User: The target is a TNase-like domain-containing protein from an Alphaproteobacteria bacterium.

Target sequence: MRQGWAAWTAQAVALAAAAWVFVAPAPATAQEATVSGRARALQADQIVIGTQRISLWGIDAPDPDQDRECVASNRVFYGCYTNAKRALEILVDLGPVECKDTGQKNYVNFPYMTCTMGGIDIAEDLVKSGWAFAFRLQTDKYVAAEATAKAAKKGMWQDGIRYTLPWEWREMNGRPLLGP

Starting nanobody, numbered sequentially along the chain: QVQLVESGGGSVQAGGSLRLSCAASGRVTSSDDMAWFRQAPGKERENVAVIVAEGGRTYYAESVKGRFTISRDNAKNTVYLQMNSLKPEDTAVYYCAAYVLEPIGGYSLEFYKYWGQGTQVTVSS

Computed backbone of the complex, before any changes:
């Protein structure tokens, strides 16, 4: 009695083992977890640590080019970008920042990360202070912080401050939605 | 052109307290964010506390959180740093600084523009 089917099953197993392509996934595996160190603000929602540029995950702050389009009722210019960037600078000047990569990137391949300074969630603090908006296309994480800032009329939520939302401004100006 | 004057420094035993004052005048007003910095011998100057003009929110370096309190008296245009549970590591020259927004000229400089002369704090073991 010939047991030909046993030989075929063994060959199938061998072929499955041949799909064992340990192709060095070498890529970007090890460095994607955390980045830590002294940070500097690049924009109102971007920092740099060493040479790593980082976009803050889950929020959107005024872009540099819209700064002069933000107006207070008693002033010609309010400087929404300038004020928002200062709020970020205050936080990152106080100590080292720790960031965790979300695996998402902006349109120029800078990573989105969640960052803390001294246990303070930086994105959350910017939203609570009224200097950044919850970016719901990315996450709902900061929606409650935004509601609190709005109810307390913090930052850009003050009465008489007029501005265009950053993602609406980018859309109106032919800029990428997931940016800067 | 002196805009900020610190006072209240001195020597104290470990575990003691000091209160620093920073009297602001001239171009520095209650509309400006204020900070305390310190510099120990041989070390870089570091920011230890900030009080924001809008809403009066305060921020602290991790090394002083829970022990130091920044506060402001707008009527006196004066900022304070209450330093409790002092340690030898807190020995430094302490500086008051003011953040100034310059919204003219297309790009804003977002630095601490005005600085006091500093006051020495010495904490003995």

Advisor: Nothing here is measured in an assay; all structures and effects on binding are a model's predictions.

User: What does D32N/E54D do? In the binder, D32 of CDR1 has no steady target contact, while E54 of CDR2 hydrogen-bonds to the backbone of target G155.

Advisor: The predicted effect is positive, and this variant becomes the baseline. N32 still has no steady contact. The shorter D54 loses the hydrogen bond and only grazes target W131, G155 and Q158, so the contacts do not explain the gain.

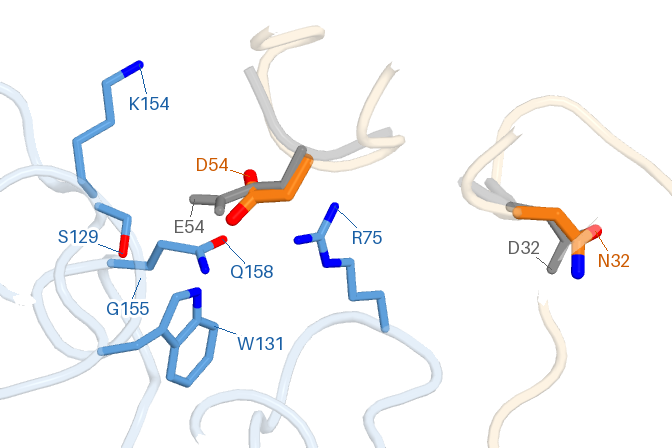
E54D and D32N with target residues including W131, G155 and Q158; old side chains are gray, new ones orange and target residues blue. Dashes in these pictures mark polar contacts in a single prediction; the text follows the consensus of the predictions, so the two can differ.

User: How about Y59F/G106S? Binder Y59, in CDR2, lies against target I90, L91, L94 and D125 and hydrogen-bonds to D125. G106, in CDR3, brushes target R68.

Advisor: It scores far below the baseline. F59 sits against target L91, L94, I120 and D125, but has no hydroxyl for the hydrogen bond, and S106 makes no steady contact. The lost bond is a plausible cause, though either edit could contribute.

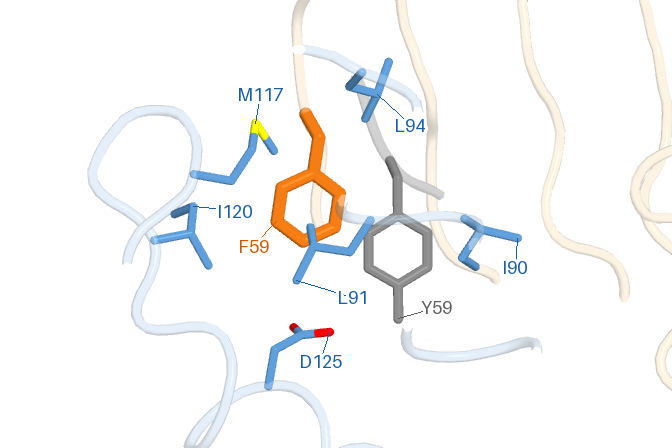
Y59F with target I90, L91, L94, I120 and D125.

User: And Y99A/Y107F, both in CDR3? Binder Y99 rests on target R86 and hydrogen-bonds to E89, while Y107 has no steady contact.

Advisor: The predicted effect is strongly negative, and the model cannot place the binder with confidence. Alanine removes both the ring and the hydroxyl of an interface residue, which makes Y99A the likelier cause, but the edits are not separated.

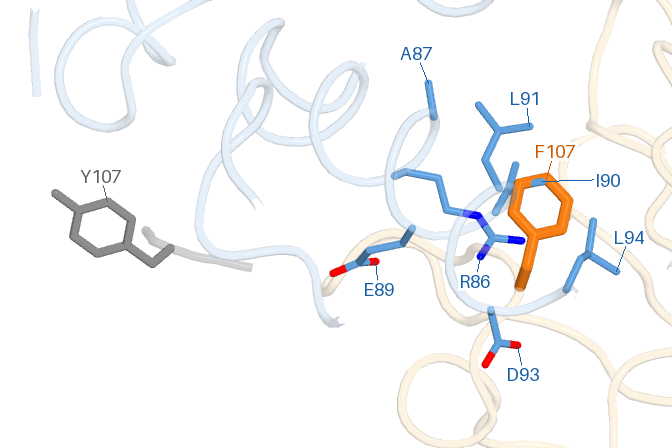
Y107F, with the variant laid onto the earlier pose, and target residues including R86, E89 and I90.

User: What about Y59F/G105F? Binder Y59 has its hydrophobic contacts and its bond to target D125, and G105 in CDR3 touches nothing steadily.

Advisor: This pair falls far below the baseline, with no reliable binding pose. Both variants containing Y59F fare badly, which casts suspicion on losing the hydroxyl. A bulky ring in place of a flexible glycine could also disturb CDR3.

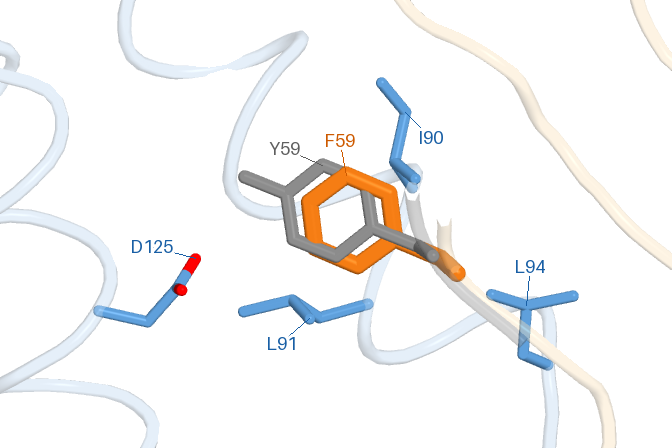
Y59F with target I90, L91, L94 and D125.

User: What happens with D33Y alone? Binder D33, in CDR1, lies against R86 on a target helix and forms a salt bridge with it.

Advisor: The predicted effect is large and negative, and the binder's placement becomes uncertain. Tyrosine removes the negative charge that pairs with the arginine and needs much more room. This position probably depends on a small, acidic side chain.

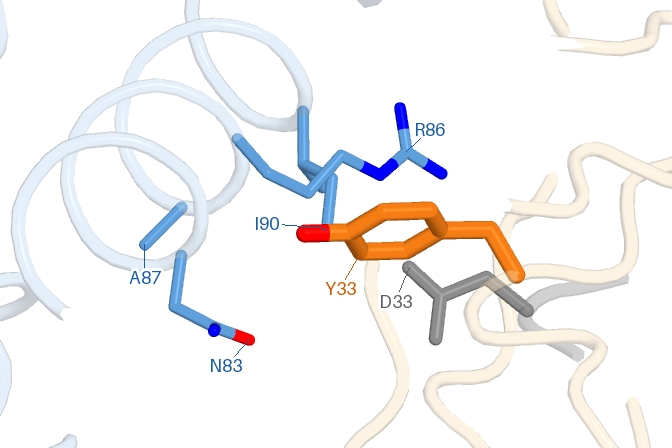
D33Y, laid onto the earlier pose, with target N83, R86, A87 and I90.

User: And D54E, which restores the starting residue? Binder D54 only skims target W131, G155 and Q158.

Advisor: It scores above the baseline and takes its place. E54 regains the hydrogen bond to the backbone of G155, in a target loop, presumably because its extra methylene supplies the reach. The pose also shifts, bringing binder L109 against target F77 and binder F111 against target T82 and R86.

Only D32N now differs from the start, so the earlier gain appears to come from that edit, although its contacts offer no reason.

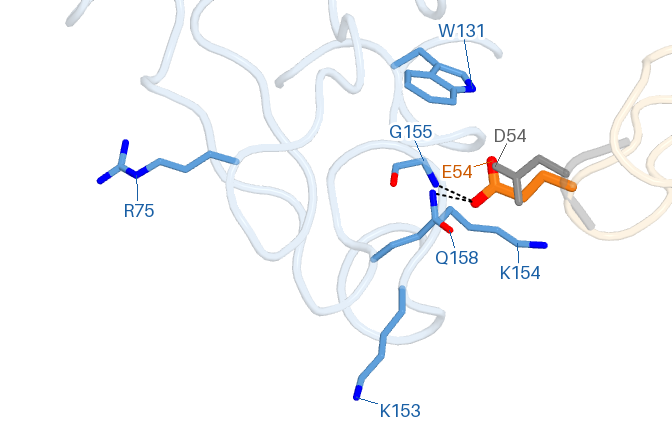
D54E with target residues including W131, K154, G155 and Q158.

User: What does Y59F do by itself? Binder Y59 still contacts target I90, L91 and L94 and hydrogen-bonds to D125.

Advisor: Alone, it scores far below the baseline and yields no dependable pose. The only group removed is the hydroxyl, so the bond to target D125 is probably central. Tyrosine suits this spot because its ring covers leucines on one helix while its polar tip meets an aspartate on another.

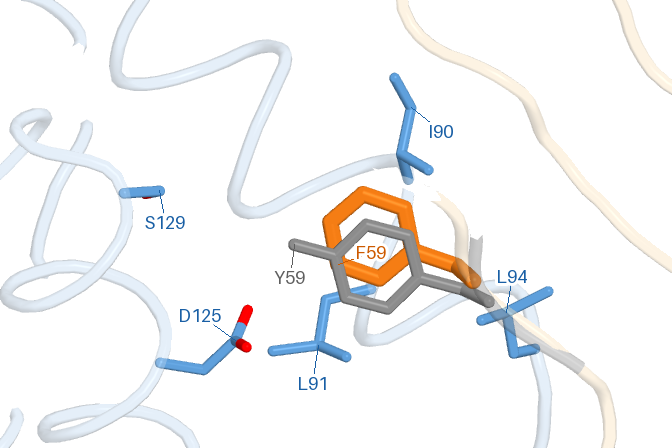
Y59F with target I90, L91, L94, D125 and S129.

User: How does V52I/L109A fare? Binder V52, in CDR2, makes only glancing contact with target I90, and L109, in CDR3, leans on F77 in a target strand.

Advisor: The predicted effect is positive, so both edits enter the baseline. I52 now sits properly against target I90. A109 keeps the F77 contact and adds a backbone hydrogen bond to target T82. Elsewhere, binder Y99 gains contact with target I90 as binder Y59 loses it.

Isoleucine's extra carbon may fill a gap, while the smaller alanine may let CDR3 settle closer. Neither edit can be credited separately.

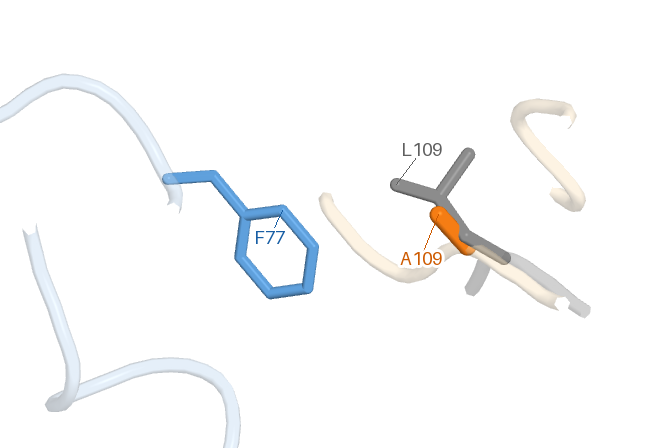
L109A with target F77.

User: What about V50Y/F111L? Binder V50, in CDR2, touches target I90 and L94, and F111, in CDR3, covers target T82, N83 and R86.

Advisor: The variant lands far below the baseline, without a trustworthy pose. Tyrosine may crowd a hydrophobic spot that valine already fits, and leucine lacks the flat ring that lies along the target helix. Either change could account for the result.

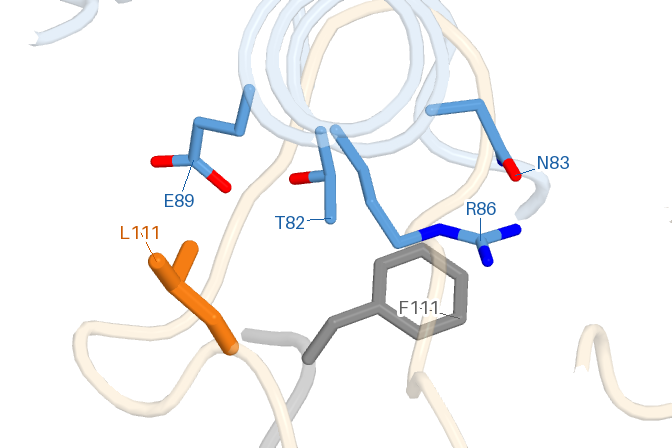
F111L, laid onto the earlier pose, with target T82, N83, R86 and E89.

User: And I52P/G106Q? Binder I52 rests against target I90, and the backbone of G106 now hydrogen-bonds to target R68.

Advisor: Here the predicted effect is sharply negative, and the model settles on no clear pose. Proline removes a backbone NH and could distort CDR2. Glutamine can in principle make the same backbone bond as glycine, but may not allow the loop shape that positions it.

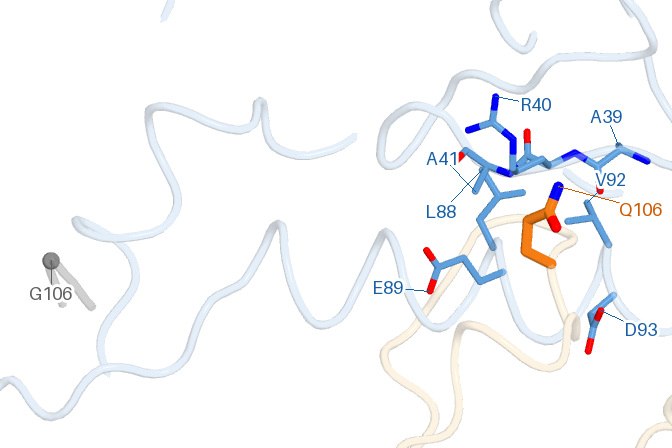
G106Q, laid onto the earlier pose, with target residues including R40, E89 and D93.

User: What comes of D33W/A109T? Binder D33 pairs with target R86 and now also touches I90. A109 contacts target F77 and bonds to T82 through its backbone.

Advisor: It scores well below the baseline, a large drop, and the docking is uncertain. Like tyrosine, tryptophan at binder position 33 trades the salt bridge for bulk, which may be enough to explain this. The effect of the branched threonine cannot be read separately.

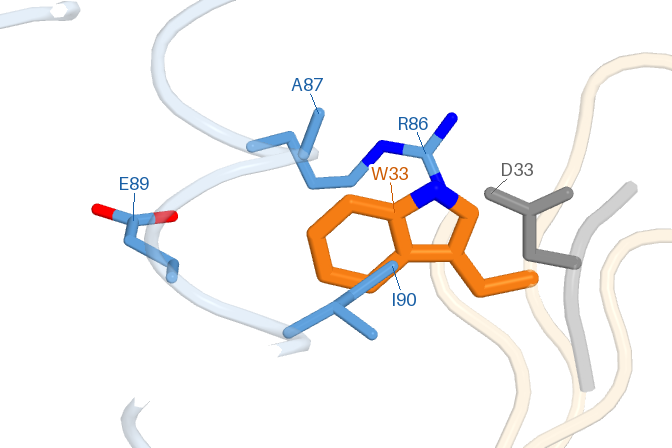
D33W, laid onto the earlier pose, with target R86, A87, E89 and I90.

User: How about D33I/Y107W? Binder D33 has its salt bridge to target R86 and its I90 contact, while Y107 lightly touches target R68 and F77.

Advisor: The predicted effect is heavily negative, with no convincing pose. Isoleucine might suit target I90, but offers nothing to the charge on R86. That points to charge mattering as well as size at binder position 33, though the larger W107 could share the blame.

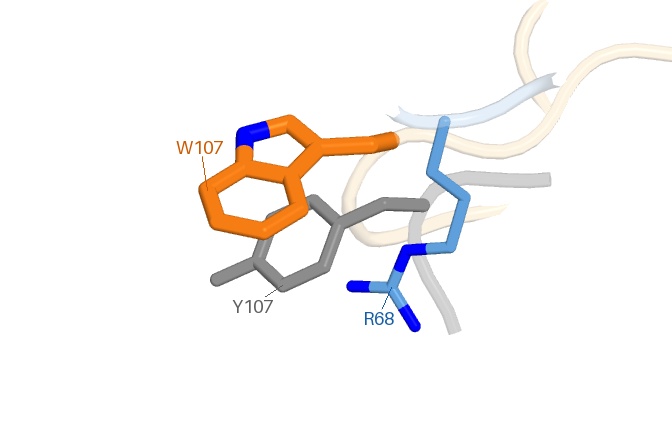
Y107W with target R68.

User: What does G106D/F111Q do? Binder G106 makes the backbone bond to target R68, and F111 lies across target T82, N83 and R86.

Advisor: This variant scores far below the baseline and cannot be placed reliably. An aspartate near an arginine looks attractive, but the existing bond uses the backbone and may rely on glycine's flexibility. Glutamine at binder position 111, like leucine, gives up the aromatic surface. Both explanations remain open.

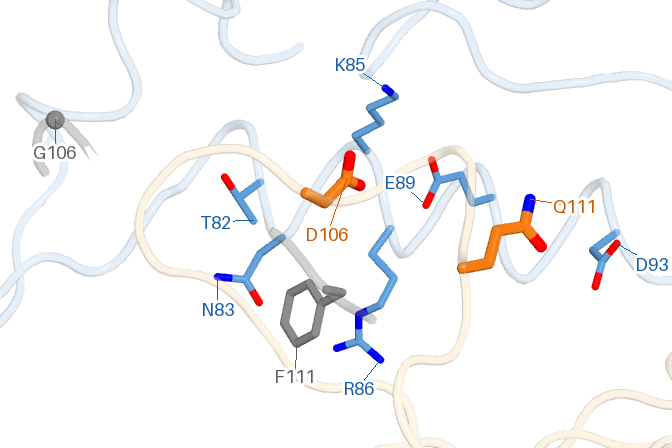
F111Q and G106D, laid onto the earlier pose, with target residues including T82, N83 and R86.

User: And R57P/Y59V, both in CDR2? Binder R57 forms a salt bridge with target D125 and a hydrogen bond with S129. Y59 also bonds to D125 and contacts target L91 and L94.

Advisor: A large negative effect is predicted, and no firm pose emerges. Neither new side chain can bond to target D125, so the aspartate loses both partners. Since removing the Y59 hydroxyl is already so costly, this says little about R57 alone.

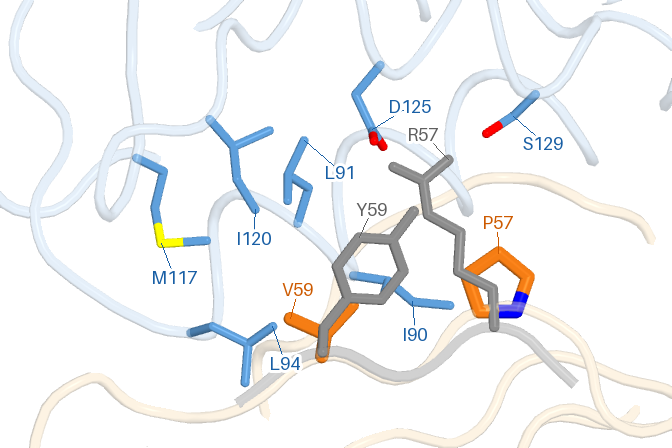
Y59V and R57P, laid onto the earlier pose, with target residues including L91, L94, D125 and S129.

User: What about Y99E? Binder Y99 currently lies against target R86 and I90.

Advisor: It scores far below the baseline, and the pose is left in doubt. Glutamate could in principle pair with target R86, but it cannot cover the arginine and the hydrophobic I90 as a ring does. It may also be repelled by nearby target E89. Lost ring packing would fit the alanine variant too.

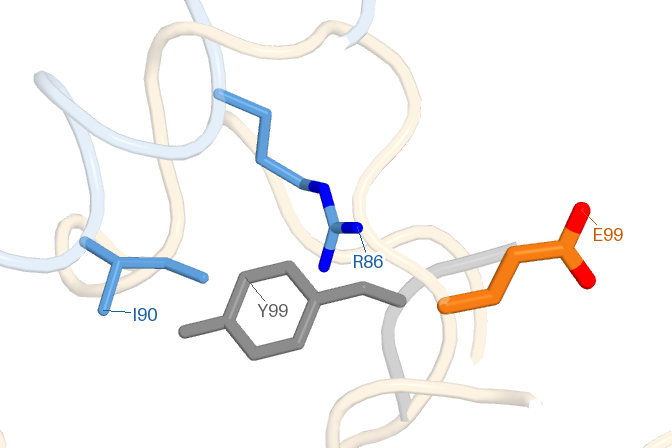
Y99E, laid onto the earlier pose, with target R86 and I90.

User: How does D33Q/G106Q fare? Binder D33 contacts target R86 and I90, and G106 bonds to target R68.

Advisor: The predicted effect is strongly negative, again without a secure pose. Glutamine is polar but neutral, so it cannot replace the salt bridge. Every replacement of binder D33 removes that charge and fares badly, although G106Q may add to the damage here.

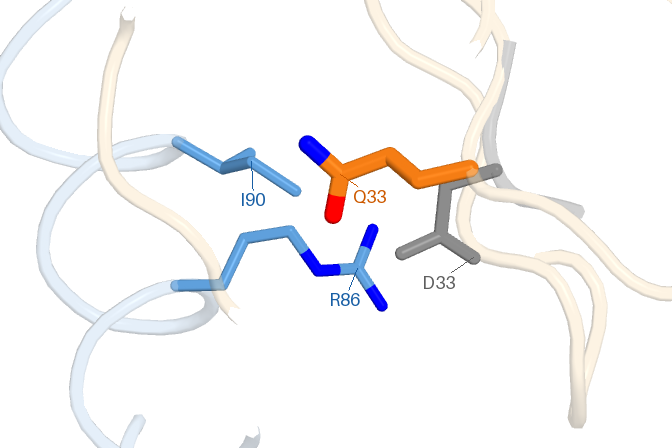
D33Q, laid onto the earlier pose, with target R86 and I90.

User: Which design is best overall?

Advisor: It is the baseline carrying D32N/V52I/L109A, with E54 as in the starting nanobody. It scores far above the start, and its interface is predicted with confidence.

Final sequence: QVQLVESGGGSVQAGGSLRLSCAASGRVTSSNDMAWFRQAPGKERENVAVIIAEGGRTYYAESVKGRFTISRDNAKNTVYLQMNSLKPEDTAVYYCAAYVLEPIGGYSAEFYKYWGQGTQVTVSS

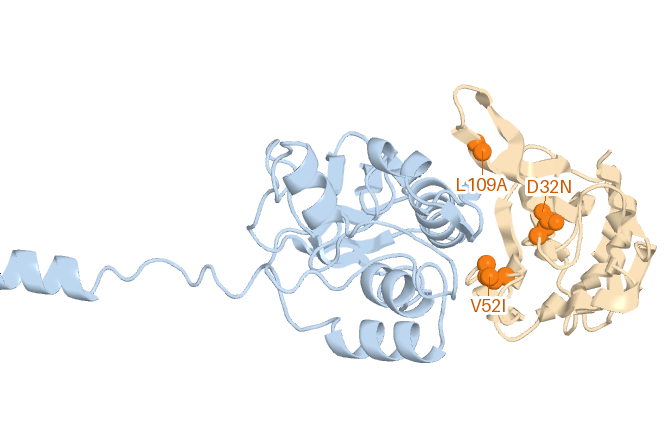
The final complex, with the target pale blue, the binder pale orange and side chains that differ from the start as orange spheres.

User: What does this target want from a binder?

Advisor: The predictions favor covering the target helix from T82 to L94, with polar anchors on and around it. Single edits give the clearest evidence, supporting a small acid at binder position 33 for target R86, tyrosine at 59 for D125 and the leucines, an aromatic ring at 99 for R86 and I90, and glutamate at 54 to reach G155. Binder N32 is also favored, for no evident reason.

With less certainty, the predictions favor aliphatic side chains at binder positions 50 and 52 against target I90, arginine at 57 for D125 and S129, and phenylalanine at 111 over T82, N83 and R86. Small residues at binder 106 and 109 seem to suit the backbone bonds to target R68 and T82.

The changes to avoid are removing the binder's D33 charge, Y59 hydroxyl or Y99 ring. Prolines in CDR2 and larger residues in place of the CDR3 glycines also look unfavorable, though they appear only alongside other edits.